# Fitting a minibinder to a putative ester cyclase

How do you grip a surface that offers so few large side chains? Our target is a putative ester cyclase from Actinomycetes, and the site in question is rich in alanine, glycine and threonine. Such residues leave a partner little to wrap around, so it must make do with shallow nonpolar patches, exposed backbone and the occasional charge.

Here is the target: MDAETVVRSYLTAGDAGAECTLAELVAKDVVTHAPGRVTIAGREATIATWRAARGGLSQLSHRVMEMVTRGDTVAVRVEVSGLHTGTFLGVPPTGARVTVDQALFVRLEEGRIVEMWEIVDTAAGLQQLGALGPRQLSPGG

And here is the 67-residue starting minibinder: DAYGIEQALFILQMFHHFLRENNLDLADMSREEAEEAVAEFLKYMKKVGFTVSTEIAKAVLDKAVSR

This is the structural model for those sequences.
């Protein structure tokens, strides 16, 4: 399976909650560098992150807008969307449809994802959830 | 700083996931139960490969007990 097919399958499997497929697509010691310089270390943590996203957003969708491959690295521009039907980013459900831009740089070895860099327009997401006001920029708020 | 805010948001996302996976609802907990749930959550985060700063751990605890 070529690198771009692996990345598309990863996003499709994550959206679908296909955890056995996710486990086949990522290395045991996969590392994701997530927003806020959070390190997600390992296959189980990676799957847990997808569960958390699906718990907050129903109809979760990562639509591939563009991919560029160089060597073992795939850069992908993604449109992420879903319905805010569960608690997400600390915000109780609003019922709003959220759409944000995401970029991923995905490094592969032997047909498996070994490292990812994730950039997400979190501010746009929070704005759409009504959570970006002066008070709501404070931690814990 | 901006990275601190995004870290807090990510950790809160994971905290809510942890509560749901363990059939826990903060509204049903005493303060002591909420404190124990946060302690178990931080153990879970360390086990699965996350590093949570003391400042963020405190913010999660404050949120959990303030309801």
């Amino acid at each position: 399976m070529d690198a771009e097919t692996v990345v598309r399958s990863y996003l499709t499997a994550g959206d679908a909650g296909a955890e056995c497929t996710l486990a086949e697509l990522v290395a045991k010691d996969v590392v994701t560098h997530a927003p806020g310089r959070v390190t997600i270390a390992g296959r189980e943590a990676t799957i847990a992150t997808w569960r958390a996203a699906r718990g907050g957003l129903s109809q979760l969708s990562h639509r591939v807008m563009e991919m560029v491959t160089r060597g073992d690295t795939v850069a992908v521009r993604v449109e992420v969307s879903g319905l805010h039907t569960g608690t997400f980013l600390g915000v109780p459900p609003t019922g709003a449809r959220v759409t944000v831009d995401q970029a991923l740089f995905v490094r592969l070895e032997e047909g498996r994802i070994v490292e990812m860099w994730e950039i997400v327009d979190t501010a746009a997401g929070l704005q759409q959830l009504g959570a970006l006001g002066p008070r709501q920029l404070s931690p814990g708020g | 700083d901006a990275y601190g805010i995004e870290q807090a948001l990510f950790i809160l996302q994971m905290f809510h996931h942890f509560l749901r996976e363990n059939n826990l609802d903060l509204a049903d907990m005493s303060r002591e139960e909420a404190e124990e749930a946060v302690a178990e959550f931080l153990k879970y985060m360390k086990k699965v490969g996350f590093t949570v700063s003391t400042e963020i751990a405190k913010a999660v605890l404050d949120k959990a007990v303030s309801r």

Every structure and outcome here comes from calculation, with nothing measured at the bench. In each round, a script edits the best binder so far, which we call the parent sequence. Only a predicted improvement replaces it.

## Round 1

We begin with D1S and R67Q, at the binder's two ends. The starting design has no reliable pose, so neither old residue has contacts we can describe.

The pair is predicted to be very helpful and gives us a new parent sequence. Yet neither Ser1 nor Gln67 holds on to the target. Each edit removes a charge, but the contacts leave the gain unexplained.

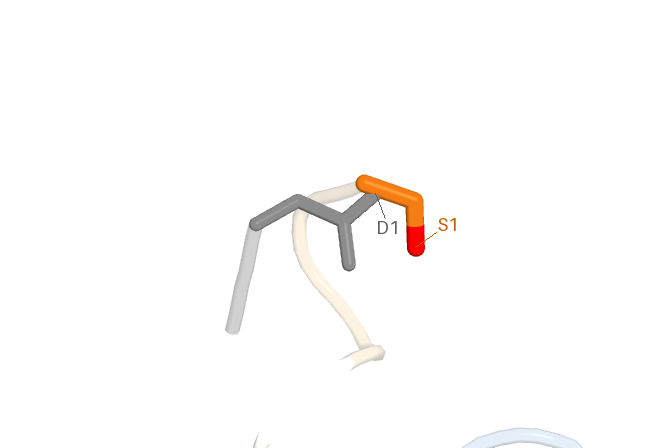
D1S, with no target residue near enough to draw; in close-ups, old side chains are gray, new ones orange and target residues blue. Dashes in these pictures mark polar contacts in a single prediction; the text follows the consensus of the predictions, so the two can differ.

## Round 2

Next come A2I in helix 1 and A64Y in helix 3, replacing alanines that have no lasting target contact.

This is a better predicted binder, and both edits are kept. Ile2 stays clear, while Tyr64 grazes target Gly90. Binder Thr51 now meets target Thr39, and binder Gln7 stops packing against target Gly36. The tyrosine may extend the interface, though its effect is not isolated.

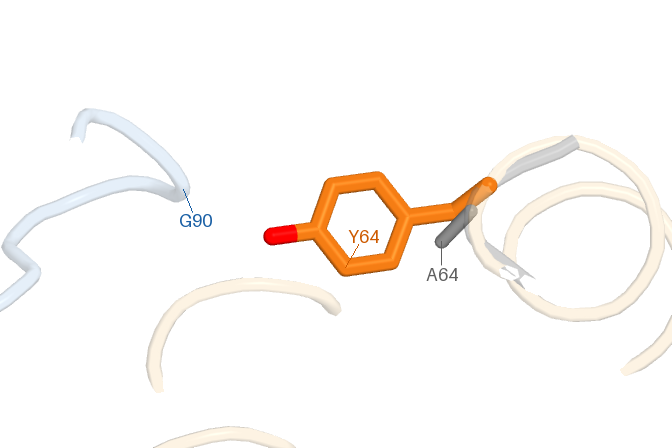
A64Y beside target Gly90.

## Round 3

Now consider Y3D, V48M and F50I. Binder Tyr3 has no stable partner. Val48, in helix 2, rests on target Glu44 and Ala45, and Phe50, in the following loop, covers target Ile40, Ala45 and Thr49.

The set is predicted to be harmless, with no gain. Asp3 forms a salt bridge with target Arg37, Met48 keeps valine's partners, and Ile50 retains only Ala45. Gains and losses may cancel.

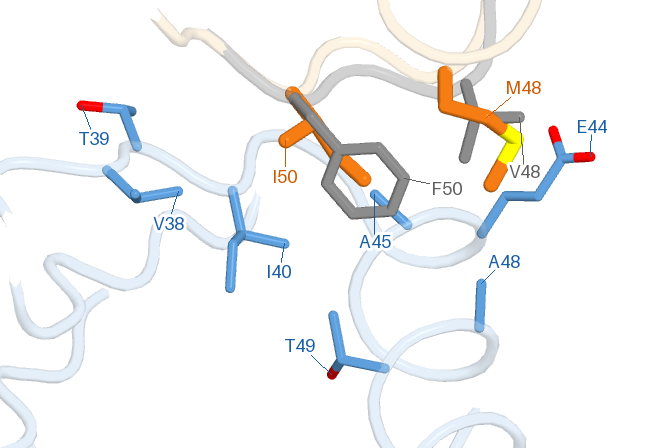
F50I and V48M near target Ile40, Glu44, Ala45 and Thr49.

## Round 4

S1K and Y64Q accompany F50T. Binder Ser1 is free, Tyr64 skims target Gly90, and Phe50 lies across its nonpolar patch.

The calculation disfavors this combination. Lys1 and Gln64 find no partner, and Thr50 only brushes target Thr39 and Ala45. A small polar side chain probably leaves the patch poorly covered, although the other edits may contribute.

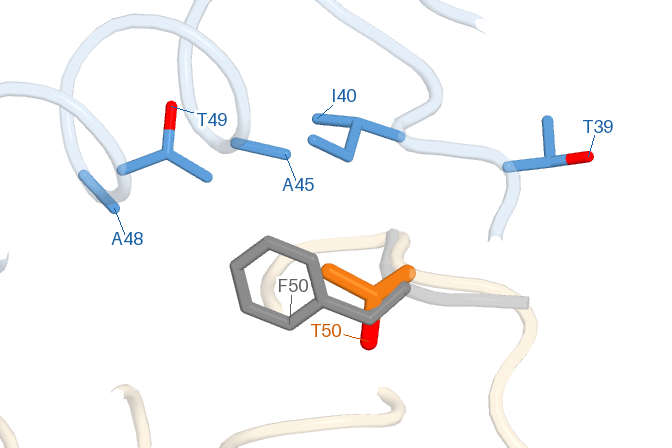
F50T near target Thr39, Ile40, Ala45 and Thr49.

## Round 5

E6Q, R20K and E21D all lie in helix 1. Binder Glu6 touches target Pro35 and hydrogen-bonds to Thr122. Arg20 rests on target Gly55 and bonds to the backbone of Ala52 and Thr87, while Glu21 just reaches target Arg51.

The result is a much poorer predicted binder. Gln6 bonds to the target's Gly36 backbone instead, Lys20 loses arginine's hydrogen bonds, and the shorter Asp21 loses contact. Even conservative edits change reach and bonding geometry, but we cannot yet say which matters here.

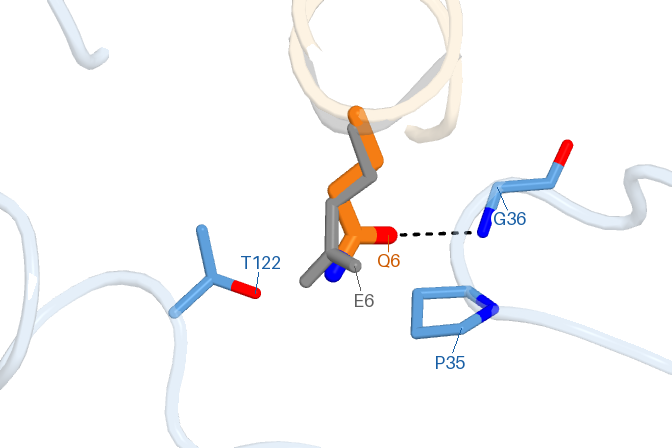
E6Q among target Pro35, Gly36 and Thr122.

## Round 6

Y3D returns with Q13V. Binder Tyr3 is unengaged, whereas Gln13, midway along helix 1, nestles against target Ala52, Phe88 and Leu89 and bonds to the Leu89 backbone.

The calculation is indifferent. Asp3 again pairs with target Arg37, and Val13 keeps Phe88 and Leu89 without the hydrogen bond. Nonpolar contact may be enough there.

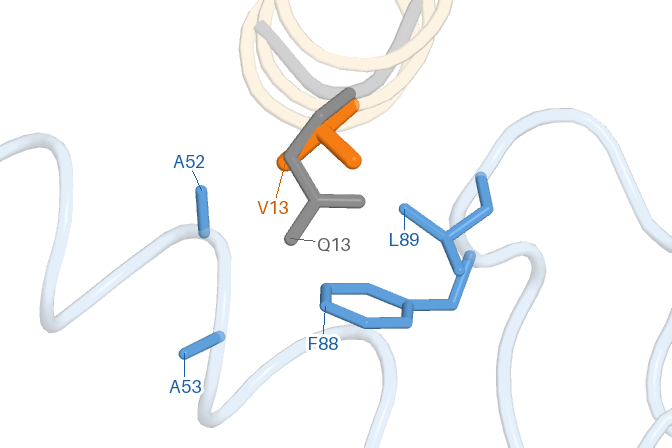
Q13V facing target Ala52, Phe88 and Leu89.

## Round 7

What about I2D with Q13I? Binder Ile2 has no partner, and Gln13 has the packing and backbone bond we just met.

These edits are also predicted to be harmless. Asp2 remains free, and Ile13 sits against target Phe88 and Leu89. With no new salt bridge to compensate, this strengthens the inference that position 13's hydrogen bond is dispensable.

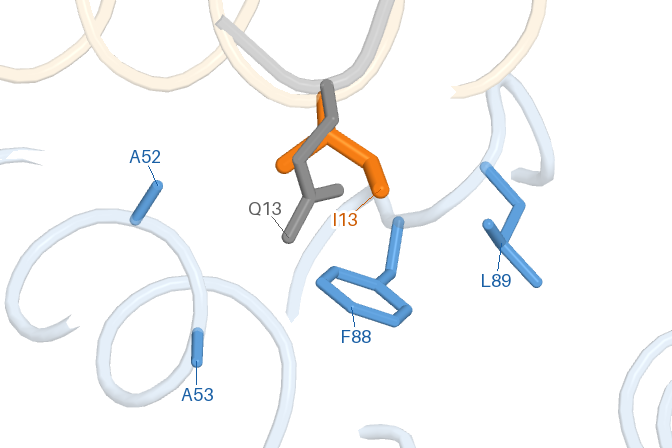
Q13I beside target Ala52, Phe88 and Leu89.

## Round 8

I5F, E6Q and H16S run along helix 1. Binder Ile5 touches target Leu137, Glu6 engages target Pro35 and Thr122, and His16 leans on target Thr87.

Predicted binding hardly moves. Phe5 switches to target Leu126, Gln6 again bonds to the Gly36 backbone, and Ser16 still reaches Thr87. Binder Tyr3 also bonds to target Arg37. Since E6Q is tolerated here, suspicion for round 5 shifts toward positions 20 and 21.

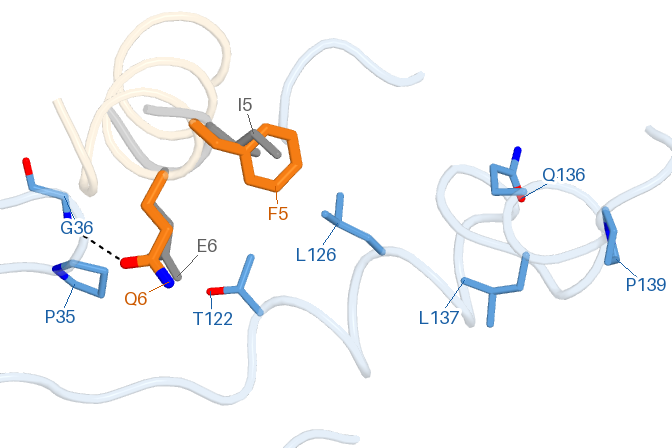
E6Q and I5F near target Pro35, Gly36, Thr122, Leu126 and Leu137.

## Round 9

Y3E and E21Q act at opposite ends of helix 1, where Tyr3 lacks a partner and Glu21 lightly touches target Arg51.

The pair is neither favored nor disfavored by the calculation. Glu3 meets target Gly36 and forms a salt bridge with Arg37, while Gln21 preserves the touch on Arg51. Glutamine keeps glutamate's length, so position 21 may not need the charge.

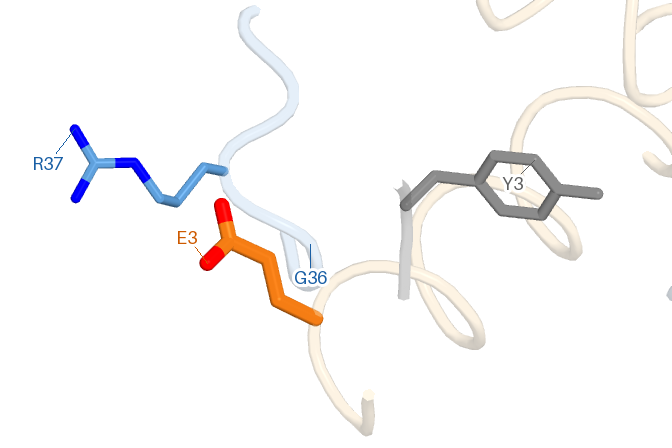
Y3E by target Gly36 and Arg37, with the old binder overlaid on the new pose.

## Round 10

Here we have S1D, Y3D and F50I. Of the old residues, only Phe50 engages the target, at Ile40, Ala45 and Thr49.

Again the edits are predicted to be harmless. Asp1 is free, Asp3 pairs with target Arg37, and Ile50 holds only Ala45, while binder Val48 and Thr51 lose some packing. Isoleucine seems an adequate hydrophobe, at least alongside Asp3.

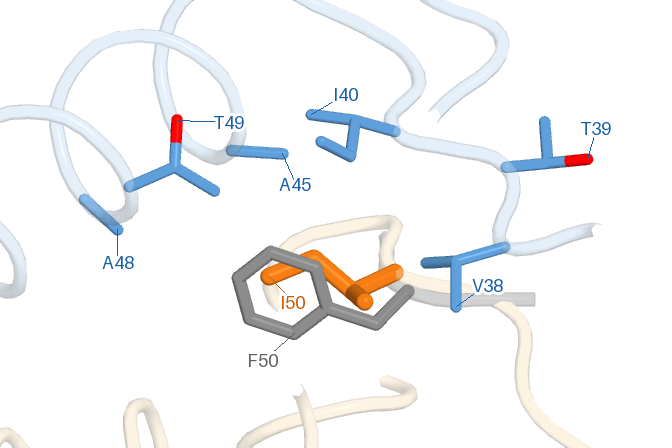
F50I near target Ile40, Ala45 and Thr49.

## Round 11

L9M and H17L change helix 1's contact face. Binder Leu9 lies against target Leu89 and Leu126, and His17 against target Arg51 and Ala52.

Together they are predicted to be harmful. Both keep their partners, with Met9 adding target Thr122 and Leu17 adding Ala48, but binder Arg20 loses its backbone bonds. Perhaps the new shapes shift the helix; more contact need not mean a better fit.

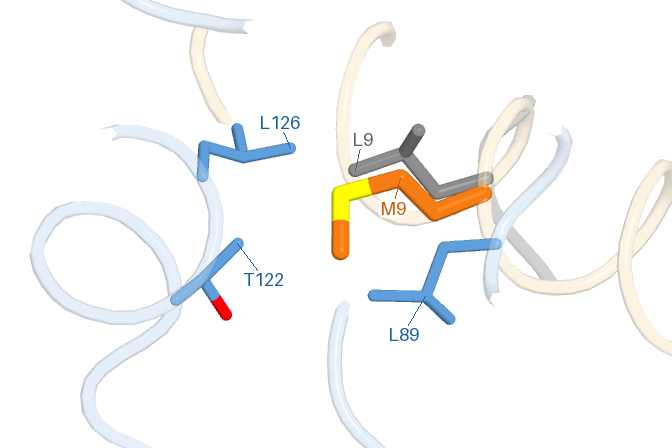
L9M among target Leu89, Thr122 and Leu126.

## Round 12

Take Q7I with Y64H. Binder Gln7, in helix 1, bonds to the target's Gly36 backbone and touches Val38, while Tyr64 grazes target Gly90.

We get a poorer predicted binder. Ile7 touches Gly36, but its side chain cannot hydrogen-bond, and His64 loses contact. Leaving target backbone without a polar partner is a plausible cost, as is losing the tyrosine.

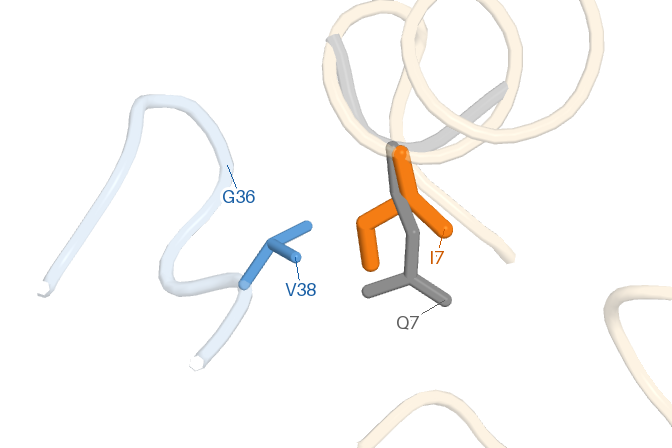
Q7I beside target Gly36 and Val38.

## Round 13

R20Y and E21A replace the arginine that bonds to target Ala52 and Thr87 and the glutamate that skims target Arg51.

The calculation strongly disfavors them. Neither new residue engages the target, and binder Gln13 stops packing against target Leu89. This end of helix 1 seems sensitive, but the two positions have again changed together.

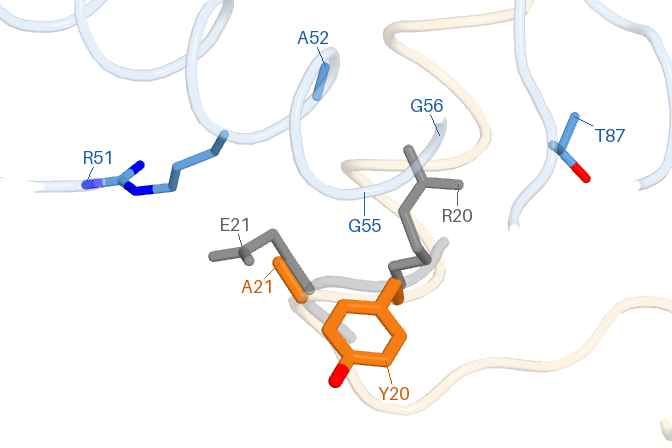
R20Y and E21A near target Arg51, Ala52, Gly55 and Thr87.

## Round 14

Now R20D comes with Y44W. Binder Arg20 has its backbone bonds, and Tyr44, in helix 2, brushes target Ala48.

The predicted effect is neutral. Asp20 makes no lasting contact, while Trp44 settles more fully onto Ala48. Either tryptophan compensates, or Arg20 matters less than its bonds suggest, which would point to Glu21 in rounds 5 and 13.

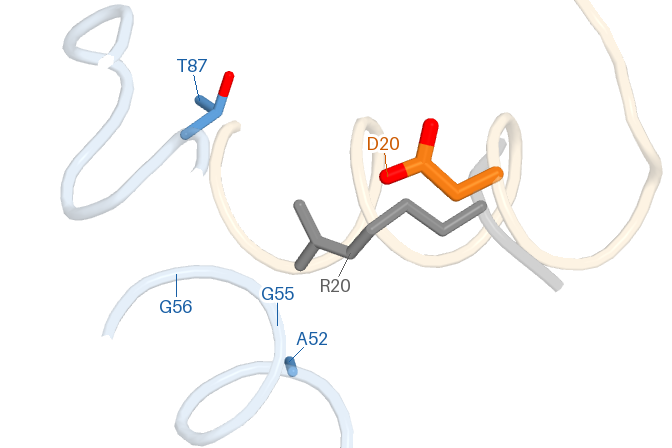
R20D near target Ala52, Gly55 and Thr87.

## Round 15

The edits are Y3D, L42I and T51K. Binder Tyr3 and helix 2's Leu42 have no steady partners. Thr51, in the loop, touches target Thr39 and pairs with it backbone to backbone.

This set is favored by the calculation and becomes the parent sequence. Asp3 touches target Arg37, Ile42 stays clear, and Lys51 keeps the Thr39 pairing while reaching Ala41. Binder Phe50 lets go of target Thr49. Since Y3D brought no gain in earlier combinations, lysine's reach along the strand is a plausible explanation, though L42I could contribute.

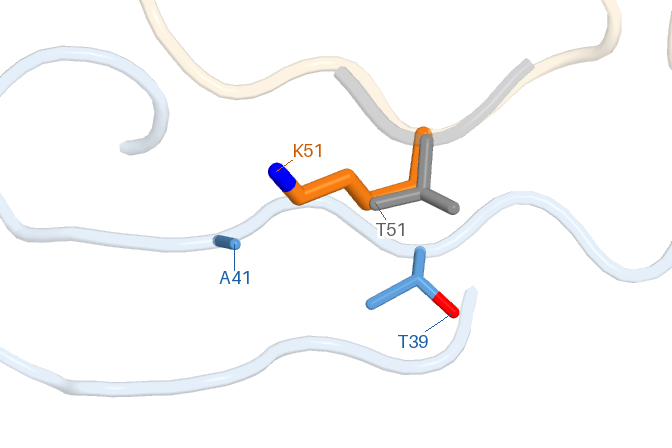
T51K against target Thr39 and Ala41.

## Round 16

Consider E6F and F50A. In this parent sequence, Glu6 touches target Pro35, Gly36 and Thr122, and Phe50 covers target Ile40 and Ala45.

The pair is predicted to be harmful. Phe6 keeps the same neighbours, but Ala50 scarcely reaches target Thr39 and Ala45, and binder Gln7 and Met14 lose some packing. As with threonine, too little bulk at position 50 is a likely cause.

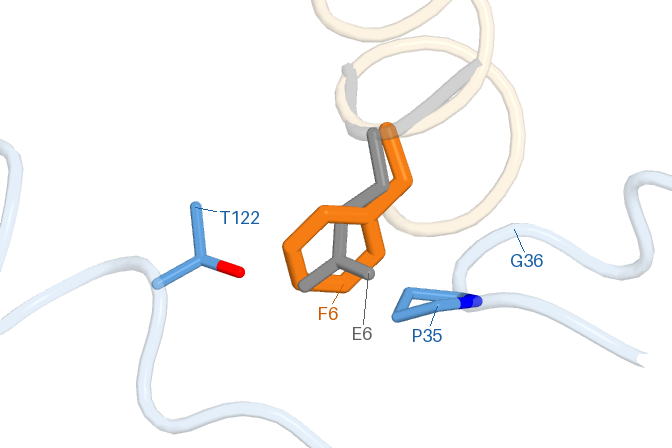
E6F among target Pro35, Gly36 and Thr122.

## Round 17

F10N comes with K51R. Binder Phe10, in helix 1, lies on target Val38 and Ile40, and Lys51 runs along target Thr39 and Ala41.

The calculation sees little difference. Arg51 reproduces lysine's contacts, and Asn10 trades nonpolar packing for a bond to the target's Pro35 backbone. That may offset the missing ring and binder Gln7's lost bond to target Gly36.

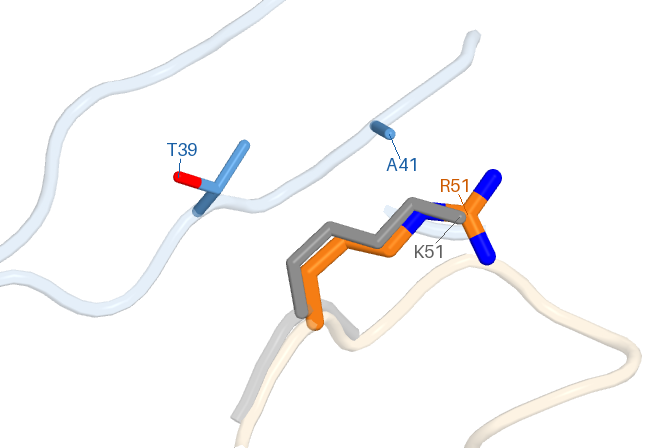
K51R against target Thr39 and Ala41.

## Round 18

E6G and F50Y revisit Glu6, beside target Pro35, Gly36 and Thr122, and Phe50, over target Ile40 and Ala45.

This variant is a poorer predicted binder. Gly6 hardly reaches the target, Tyr50 keeps only Ala45, and binder Gln7 loses its backbone bond. Glycine may loosen the helix, and the hydroxyl may suit the nonpolar patch poorly; we cannot separate the two.

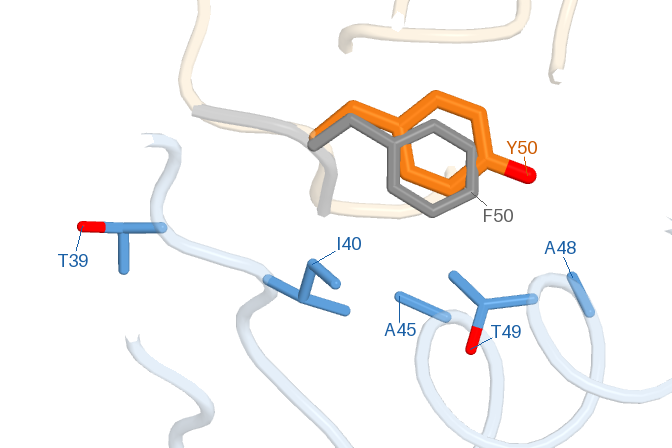
F50Y near target Ile40, Ala45 and Thr49.

## Round 19

We turn to F10L and E21S. Binder Phe10 spans target Val38 and Ile40, and Glu21 just meets target Arg51.

These edits are predicted to be very harmful. Leu10 keeps only Val38, Ser21 loses contact, and binder Gln7, Gln13 and Met14 all give up interactions, despite some gains elsewhere. Position 10 tolerated asparagine, whereas every shortening of Glu21 accompanies a large loss. Length at 21 probably matters, though so faint a contact hardly explains why.

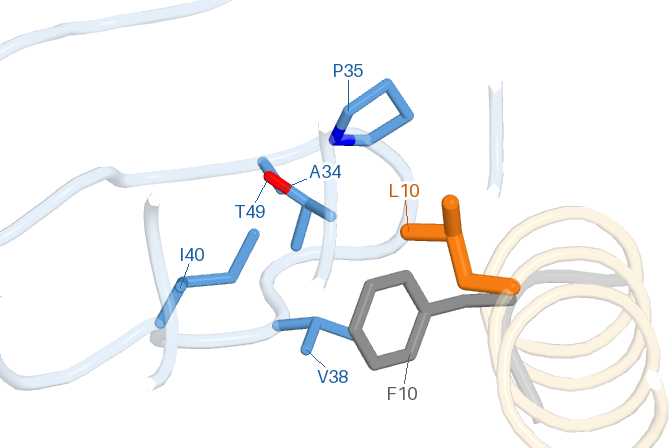
F10L near target Val38 and Ile40.

## What this target wants

The best design comes from round 15 and carries D1S, A2I, Y3D, L42I, T51K, A64Y and R67Q. It is a far better predicted binder than the start, with a confidently modelled interface.

Its sequence is: SIDGIEQALFILQMFHHFLRENNLDLADMSREEAEEAVAEFIKYMKKVGFKVSTEIAKAVLDKYVSQ

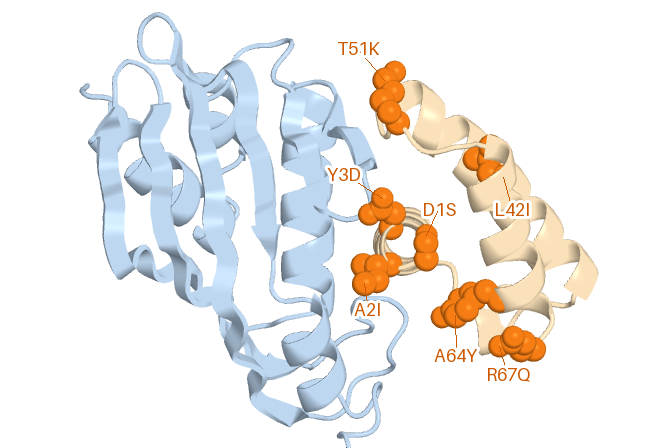
The final complex, with the target pale blue, the binder pale orange and side chains that differ from the start as orange spheres.

The predictions favor a helix whose Leu9, Phe10, Gln13, Met14 and His17 cover the target's nonpolar surface, beside a loop whose Gly49 and Lys51 pair with the backbone of target Ala41 and Thr39. They favor a substantial hydrophobe at binder position 50, phenylalanine or isoleucine, and a long side chain at 51, lysine or arginine. Polar residues suit the exposed backbone around target Gly36, with glutamate or glutamine at binder position 6 and glutamine at 7. Position 21 appears to need the length of glutamate or glutamine, and Tyr64 seems worth keeping.

Position 13 accepts branched hydrophobes, and a salt bridge from position 3 brings no clear predicted gain. The calculations argue against small residues or tyrosine at 50, replacing Leu9 and His17 together and, most strongly, shortening Glu21. Because every round combines edits, each of these preferences remains an inference.